The target is an SIS domain-containing protein from Actinomycetes.

Target sequence: MKAASADTPALRYDDRLRRRSSAELLRGQLVTAERTNVLAALTSIDTDPAVLAAAVSLVAARRRTVVGVGRSHIHAQLFEHSLRAALGGVTVLGVDLEESVDALTDFGSTDCLVAFSFRRYRGHTISVAEIAARAGASVVAITDAAESPIAEFASSVIVVPTEGGSHLDSPTSITLVGHVLSTLASARAKGARRRLGARELLEEQLLDYTVRPSQGDA

Starting nanobody (VHH) sequence: DVQLVESGGGLVQPGGSLRLSCAASGRTDGTLSIGWFRQAPGKAREFVVAINKAGYTFDAVSLEGRFTISRDNAKNTVYLQINSLRPEDTAVYYCASRDRVGGGVIFQPEAYAYWGQGTLVTVSS

Predicted structure:
Amino acid sequence: MKAASADTPALRYDDRLRRRSSAELLRGQLVTAERTNVLAALTSIDTDPAVLAAAVSLVAARRRTVVGVGRSHIHAQLFEHSLRAALGGVTVLGVDLEESVDALTDFGSTDCLVAFSFRRYRGHTISVAEIAARAGASVVAITDAAESPIAEFASSVIVVPTEGGSHLDSPTSITLVGHVLSTLASARAKGARRRLGARELLEEQLLDYTVRPSQGDA
Amino acid sequence: DVQLVESGGGLVQPGGSLRLSCAASGRTDGTLSIGWFRQAPGKAREFVVAINKAGYTFDAVSLEGRFTISRDNAKNTVYLQINSLRPEDTAVYYCASRDRVGGGVIFQPEAYAYWGQGTLVTVSS
Repeated sequence: MKAASADTPALRYDDRLRRRSSAELLRGQLVTAERTNVLAALTSIDTDPAVLAAAVSLVAARRRTVVGVGRSHIHAQLFEHSLRAALGGVTVLGVDLEESVDALTDFGSTDCLVAFSFRRYRGHTISVAEIAARAGASVVAITDAAESPIAEFASSVIVVPTEGGSHLDSPTSITLVGHVLSTLASARAKGARRRLGARELLEEQLLDYTVRPSQGDA
Repeated sequence: DVQLVESGGGLVQPGGSLRLSCAASGRTDGTLSIGWFRQAPGKAREFVVAINKAGYTFDAVSLEGRFTISRDNAKNTVYLQINSLRPEDTAVYYCASRDRVGGGVIFQPEAYAYWGQGTLVTVSS
């Protein structure tokens, strides 16, 4: 058996070096994994026709619904927020049964669903995508593998590299794909500049509005 | 290219069971999913059930779970177990292979690049 730790300056010094070295090693591993993931994602985005096809589907639809559960719900919310600046008729769904039923009841060929689905593929998201596809809606899947169950219901599948340096999948590449896709859709949307201008005007009115005590008719 | 050969069709009584086989050969390493479709006389080809490369299964809701798909990777063969057979199940059953992501949805025939010749199932009462 190795000697028990004695509280000596040399052992305290060695322990501090090991802790510092472990943290620096972990930082390096994380940075390397993220660099690899981001570069792979950028290469895929640049060359994969599915990204442009997804943007076309989003613009062509009358309504856009974005779905995700758990951490994927956060990605769905960010994407919806980005998209609604340029496009009308954008909503987000989580796991709520009543909201999902309400949204799906009127799904048809003029709808586009964007689904964020990553291992361990939540059943709700898969069911929503299947129902949307059967109703004739376009389905854009953002997922971690070509053979994921969500891909089977999608006309556009964007596979995001999820290989990372930690037990949690990296959110960076998912966010990157969402940013690129929303930007491409915004750039293609007719009337996006007009919508952005109208939103800016409303924002200025709300920020400049001063609550006035009751006054005579202005 | 993928070659698909169905077998196991035949005449069965209502309430009976039948197991169909789909043997795949050729360049099967690119196959993403294998599905079963059926076509009754005078009707359009109808999705029955499929299994993807990862082993997830997908079935037609209207068939009430009477159709079960399974796979034997060692034999490169997919099976369709049909239980509680009814006269309306009478059809030619086709095996099909899908080899690309985003080429269509799993229940659409258009998503499938390779098709077998079919095997006839007749349920007579």

All structures and binding effects described here are computed predictions, not measurements.

## Variant 1: Leu32→Tyr

Leu32, in the binder's CDR1, only grazes target Glu152. Replacing it with tyrosine is predicted to be beneficial, and this variant becomes the incumbent, the design on which further mutations are made. Tyr32 makes only a glancing contact with target Ala146, so the contacts do not explain the gain.

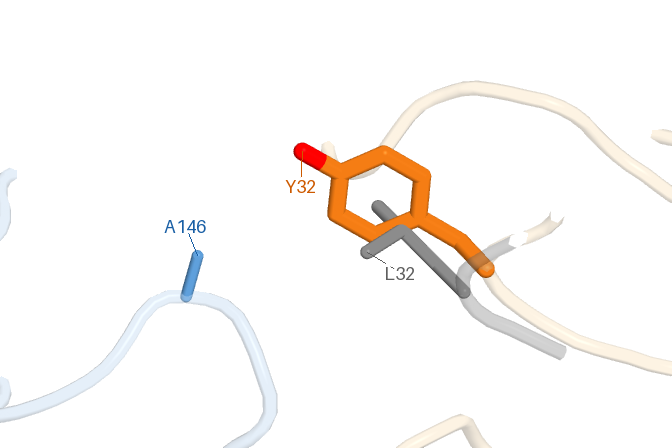
Leu32→Tyr near target Ala146, with the old side chain in gray, the new one in orange and the target in blue. Here and below, any dashes link polar atoms that lie close in one sampled model; only those that persist from model to model count as bonds in the text.

## Variant 2: Ile106→Val

Ile106 in CDR3 rests against target Glu152 and Phe153 and shares a backbone hydrogen bond with that glutamate. Trimming it to valine is predicted to be neutral, so the incumbent stays. Val106 keeps all these contacts, although binder Asn52 stops packing against target Glu152. The extra methyl group appears dispensable.

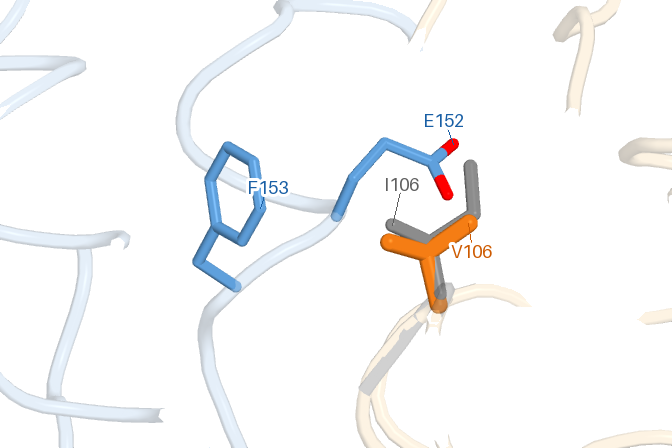
Ile106→Val beside target Glu152 and Phe153.

## Variant 3: Tyr32→Leu + Ala54→Gly + Val105→Thr + Ile106→Val

Tyr32 brushes target Ala146, and Ala54 in CDR2 sits against target Glu147. In CDR3, Val105 contacts target Ala133 and Phe153, while Ile106 contacts target Glu152 and Phe153. The combination is a large predicted loss and is dropped.

Leu32 again grazes target Glu152, Gly54 has no stable contact, Thr105 keeps only target Phe153, and Val106 preserves its predecessor's contacts. Binder Asn52 also loses its hydrogen bond to target Glu152. Thinner hydrophobic packing may contribute, but no single mutation can be blamed.

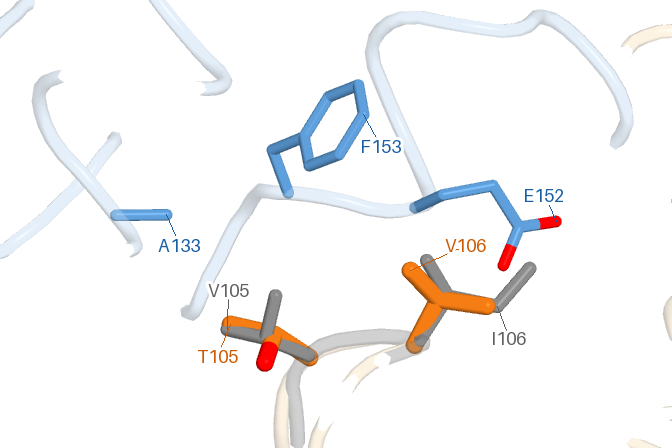
Ile106→Val and Val105→Thr with target Ala133, Glu152 and Phe153.

## Variant 4: Val105→Ser

A small polar side chain replaces the valine that lies against target Ala133 and Phe153. The variant scores about level with the incumbent and is not kept. Ser105 retains the contact with target Phe153. Binder Asp59 gains a backbone hydrogen bond to target Arg134, while binder Tyr56 leaves target Tyr121 and Pro149 and binder Asn52 loses its bond to target Glu147. These changes may roughly cancel.

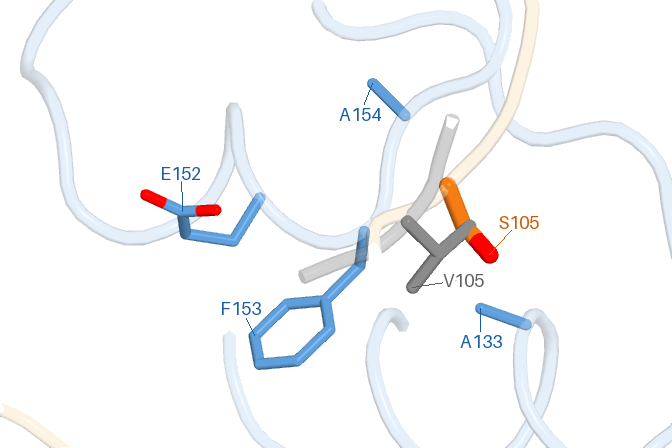
Val105→Ser with target Ala133, Glu152, Phe153 and Ala154.

## Variant 5: Ala54→Asp

This mutation puts an acid in CDR2, where alanine touches target Glu147. The modelled interface deteriorates, and the incumbent stands. Asp54 finds no stable partner, the binder shifts, and its Asn52 loses a hydrogen bond to the backbone of target Glu147. Repulsion between carboxylates is a plausible cause in this arrangement, where position 54 starts out against the glutamate.

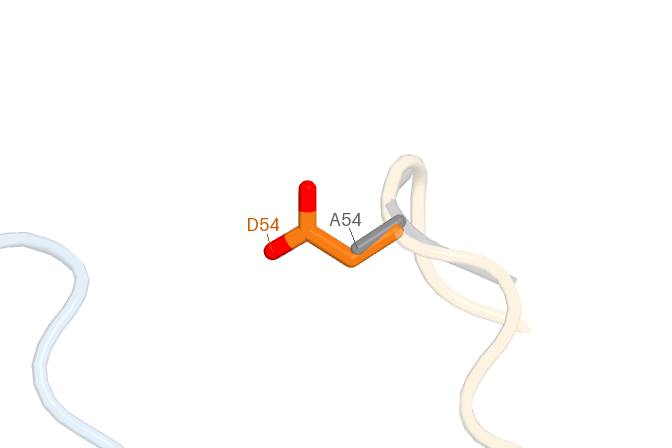
Ala54→Asp, with the earlier binder overlaid on the variant's pose and no target residue close enough to draw.

## Variant 6: Thr31→Ile + Asp99→Leu + Val105→Ser + Ile106→Val

Thr31 in CDR1 and Asp99 in CDR3 have no lasting target contact. Val105 touches target Ala133 and Phe153, and Ile106 touches target Glu152 and Phe153. Together the mutations give a better predicted binder, which becomes the incumbent.

Ile31 and Leu99 make no stable contact either. Ser105 and Val106 both lie against target Phe153, and their backbones hydrogen-bond to those of target Ala154 and Glu152, respectively. Binder Lys53 gains a salt bridge to target Glu147, which binder Asn52 releases, and binder Asp59 and Val61 engage target Arg134. The mutations at 105 and 106 are each neutral alone, so the gain presumably comes from their pairing, from the other two, or from both.

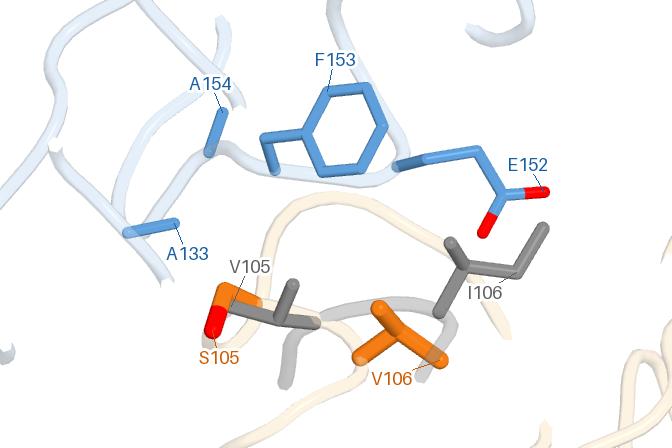
Val105→Ser and Ile106→Val with target Ala133, Glu152, Phe153 and Ala154.

## Variant 7: Ser105→Lys

Ser105 sits against target Phe153 and bonds to target Ala154 through its backbone. Lysine here is predicted to be strongly deleterious and is discarded. The binder can no longer be placed reliably, so there are no new contacts to interpret. A long, charged side chain probably fits poorly where the two backbones run so close.

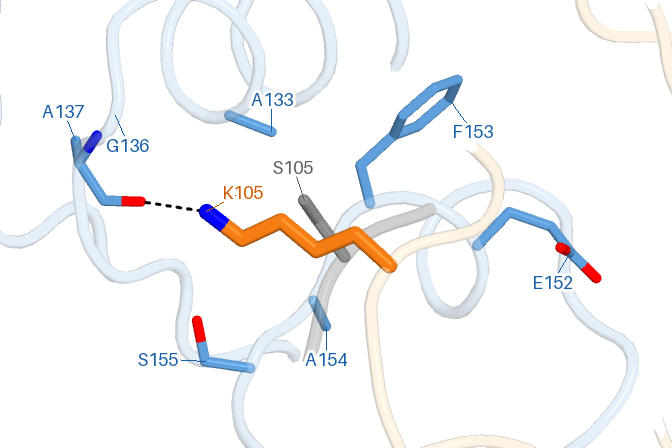
Ser105→Lys with nearby target residues, including Ala133, Ala137, Phe153 and Ala154.

## Variant 8: Gly102→Ser

Gly102 in CDR3 skims target Ala151 and the stretch from Ala154 to Val157. The serine variant scores far below the incumbent. Ser102 holds no stable contact, the salt bridge from binder Lys53 to target Glu147 disappears, and binder Val61 and Val101 lose packing. The loop may need glycine's small size or backbone freedom to settle here.

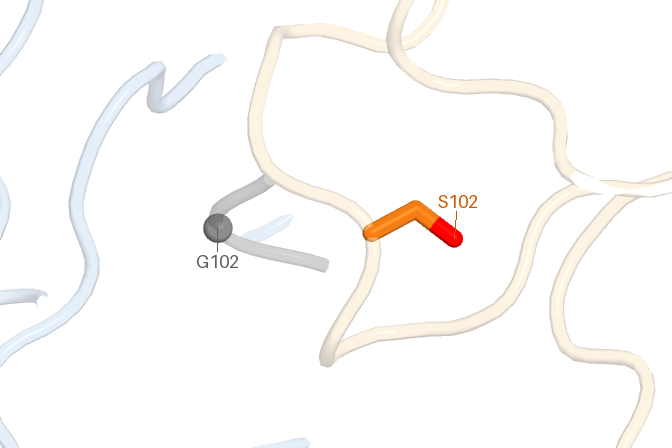
Gly102→Ser, with the earlier binder overlaid on the variant's pose and no target residue close enough to draw.

## Variant 9: Gly104→Asn + Ser105→Gly + Phe107→Trp + Gln108→Arg

In CDR3, Gly104 lightly touches target Ala154 and Ser155, and Gln108 brushes that same serine. Ser105 contacts target Phe153 and Ala154, while Phe107 nestles among target Glu130, Ala133, Arg134 and Phe153. The result is a much poorer predicted binder, with no dependable bound arrangement. Tryptophan may be too bulky, or moving the glycine may reshape the loop, but these effects cannot be separated.

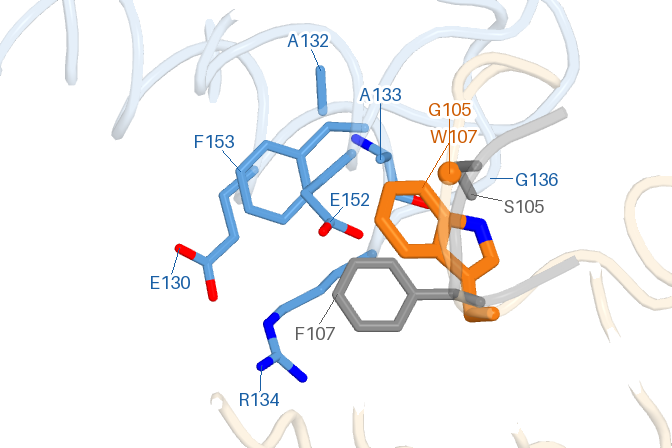
Phe107→Trp and Ser105→Gly overlaid on the incumbent's pose, near target Glu130, Ala133, Arg134 and Phe153.

## Variant 10: Lys53→Arg + Arg98→Phe + Ser105→Asp + Phe107→Tyr

Lys53 in CDR2 and Arg98 in CDR3 form salt bridges with target Glu147 and Glu152, respectively. Ser105 and Phe107 both lean on target Phe153. This set is also a large predicted loss, and the model cannot settle on a complex. Removing the arginine's charge while adding an acid near an acidic surface is a likely liability, though neither is isolated here.

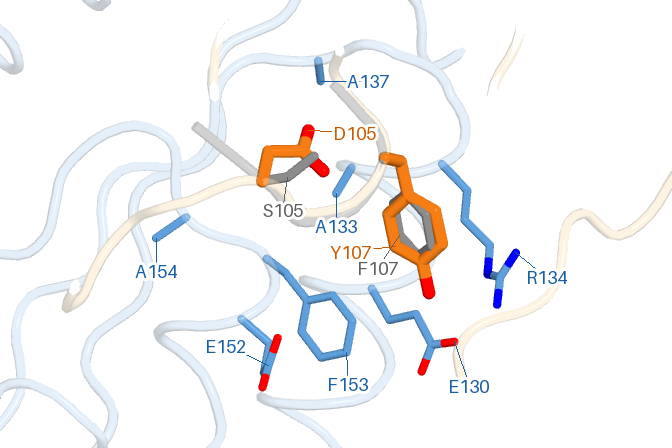
Phe107→Tyr and Ser105→Asp overlaid on the incumbent's pose, near target Glu130, Ala133, Arg134 and Phe153.

## Variant 11: Ser105→Asp

Aspartate alone now replaces the serine next to target Phe153 and Ala154. It is predicted to be deleterious, so serine stays. Asp105 contacts target Ala133 and Phe153 but lacks the backbone bond to target Ala154, and binder Val61 and Val101 lose packing. A carboxylate is probably costly to strip of water against these nonpolar neighbours.

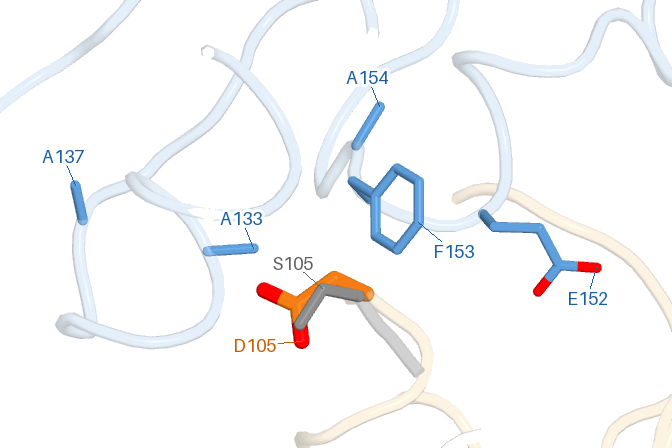
Ser105→Asp with target Ala133, Ala137, Glu152, Phe153 and Ala154.

## Variant 12: Asn52→Glu + Arg98→Leu + Val101→Gln + Gly102→Asp

Binder Asn52 hydrogen-bonds to target Glu152, and binder Arg98 pairs with its charge. Val101 covers target Glu147, Ala151 and Glu152, with Gly102 skimming the surface alongside. The variant scores far below the incumbent and yields no trustworthy placement. Losing a positive charge and adding two acids plausibly repels the target's glutamates, and replacing Gly102 may be damaging in itself.

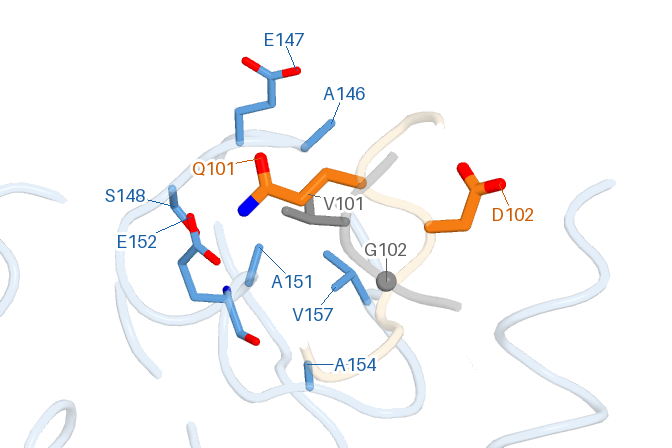
Val101→Gln and Gly102→Asp overlaid on the incumbent's pose, near target Glu147, Ala151, Glu152 and Val157.

## Variant 13: Tyr32→Gln

In the current incumbent, Tyr32 lies against target Glu147 and Glu152 and hydrogen-bonds to the latter. Glutamine brings a predicted loss and is not adopted. Gln32 only just reaches target Glu152, and binder Lys53 and Val101 both lose hold of target Glu147. The aromatic ring seems to supply packing that a flexible amide cannot.

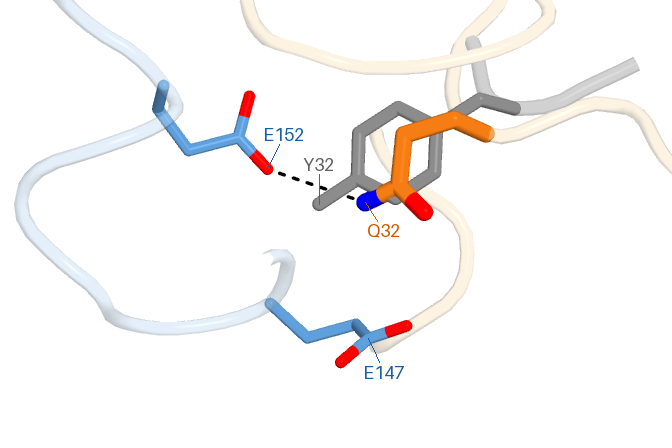
Tyr32→Gln beside target Glu147 and Glu152.

## Variant 14: Ser105→Gln

A longer, uncharged side chain replaces the serine at target Phe153 and Ala154. The modelled interface deteriorates sharply, leaving the incumbent in place. Gln105 contacts target Ala133 and Phe153 and hydrogen-bonds to the latter's backbone, but the bond to target Ala154 is gone. Binder Tyr32 and Ala54 gain contacts, while binder Lys53 loses its salt bridge and binder Arg98 its bond to the backbone of target Glu152. Taken with the lysine result, this suggests that length is a problem here even without charge.

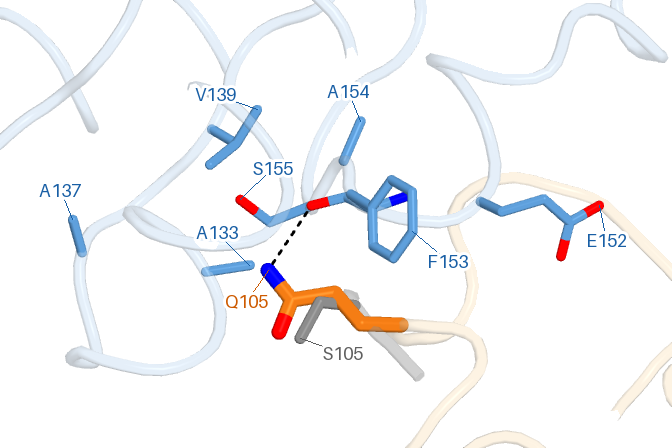
Ser105→Gln with nearby target residues, including Ala133, Val139, Phe153 and Ala154.

## Variant 15: Phe58→Met + Asp59→Asn + Ser105→Asp + Phe107→Asn

In CDR2, Phe58 rests on target Glu152 and Phe153, and Asp59 makes a backbone hydrogen bond to target Arg134. Ser105 and Phe107 meet target Phe153 from CDR3. The combination is predicted to be highly deleterious, and its position on the target is uncertain. Removing both aromatic rings probably dismantles the hydrophobic cluster, and Ser105→Asp is already unfavorable alone.

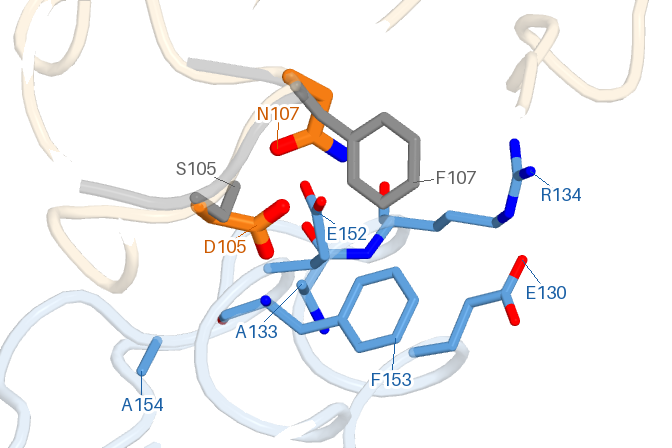
Ser105→Asp and Phe107→Asn overlaid on the incumbent's pose, near target Glu130, Ala133, Arg134 and Phe153.

## Variant 16: Ala54→Asp

The mutation from variant 5 returns on the current incumbent, where Ala54 has no stable target contact. This time it is a predicted gain and is kept. Asp54 has no stable contact either, so direct contacts do not account for the benefit. The earlier penalty may be absent because position 54 no longer sits against target Glu147, which now pairs with binder Lys53.

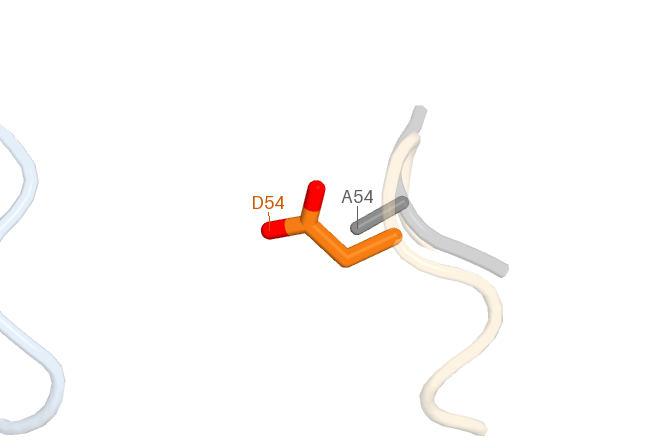
Ala54→Asp, with no target residue close enough to draw.

## What the predictions favor

Variant 16 is the best design overall and a far better predicted binder than the start, with a confidently modelled interface. It carries Thr31→Ile + Leu32→Tyr + Ala54→Asp + Asp99→Leu + Val105→Ser + Ile106→Val.

Final sequence: DVQLVESGGGLVQPGGSLRLSCAASGRTDGIYSIGWFRQAPGKAREFVVAINKDGYTFDAVSLEGRFTISRDNAKNTVYLQINSLRPEDTAVYYCASRLRVGGGSVFQPEAYAYWGQGTLVTVSS

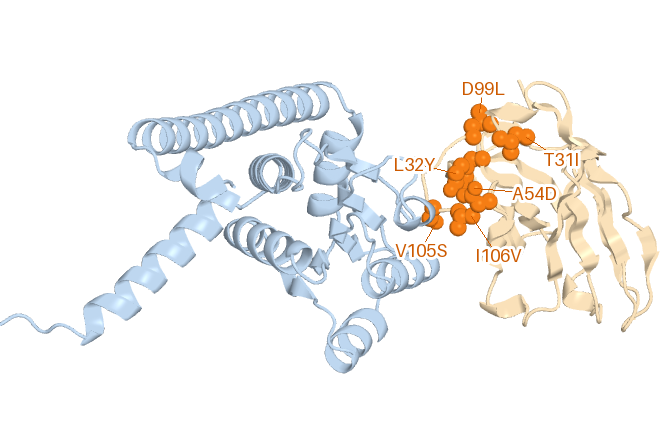
The whole final complex, with the target in pale blue, the binder in pale orange and side chains that differ from the start as orange spheres.

Around target Glu147 and Glu152, the predictions favor positive charges and hydrogen-bond donors. On the binder, Lys53 and Arg98 supply the salt bridges, Asn52 and the aromatic Tyr32 donate hydrogen bonds, and Val101 adds packing.

Around target Phe153, they favor hydrophobic side chains: binder Phe58, Phe107 and valine or isoleucine at 106. Binder Phe107, Asp59 and framework Val61 also engage target Arg134. The case for the phenylalanines and basic residues rests on contacts and combined mutations, since none is changed alone.

They also favor a CDR3 that lies close enough for backbone pairing. In the final model, binder Val106 bonds to target Glu152, and Gly104 takes over from Ser105 in bonding to target Ala154. That argues for glycine at 102 and a small, uncharged residue such as serine at 105. The predictions disfavor long or charged side chains at 105, stripping the aromatic rings from around target Phe153, and placing an acid directly against the target's glutamates, although an acid at 54 is favored once that position is out of contact.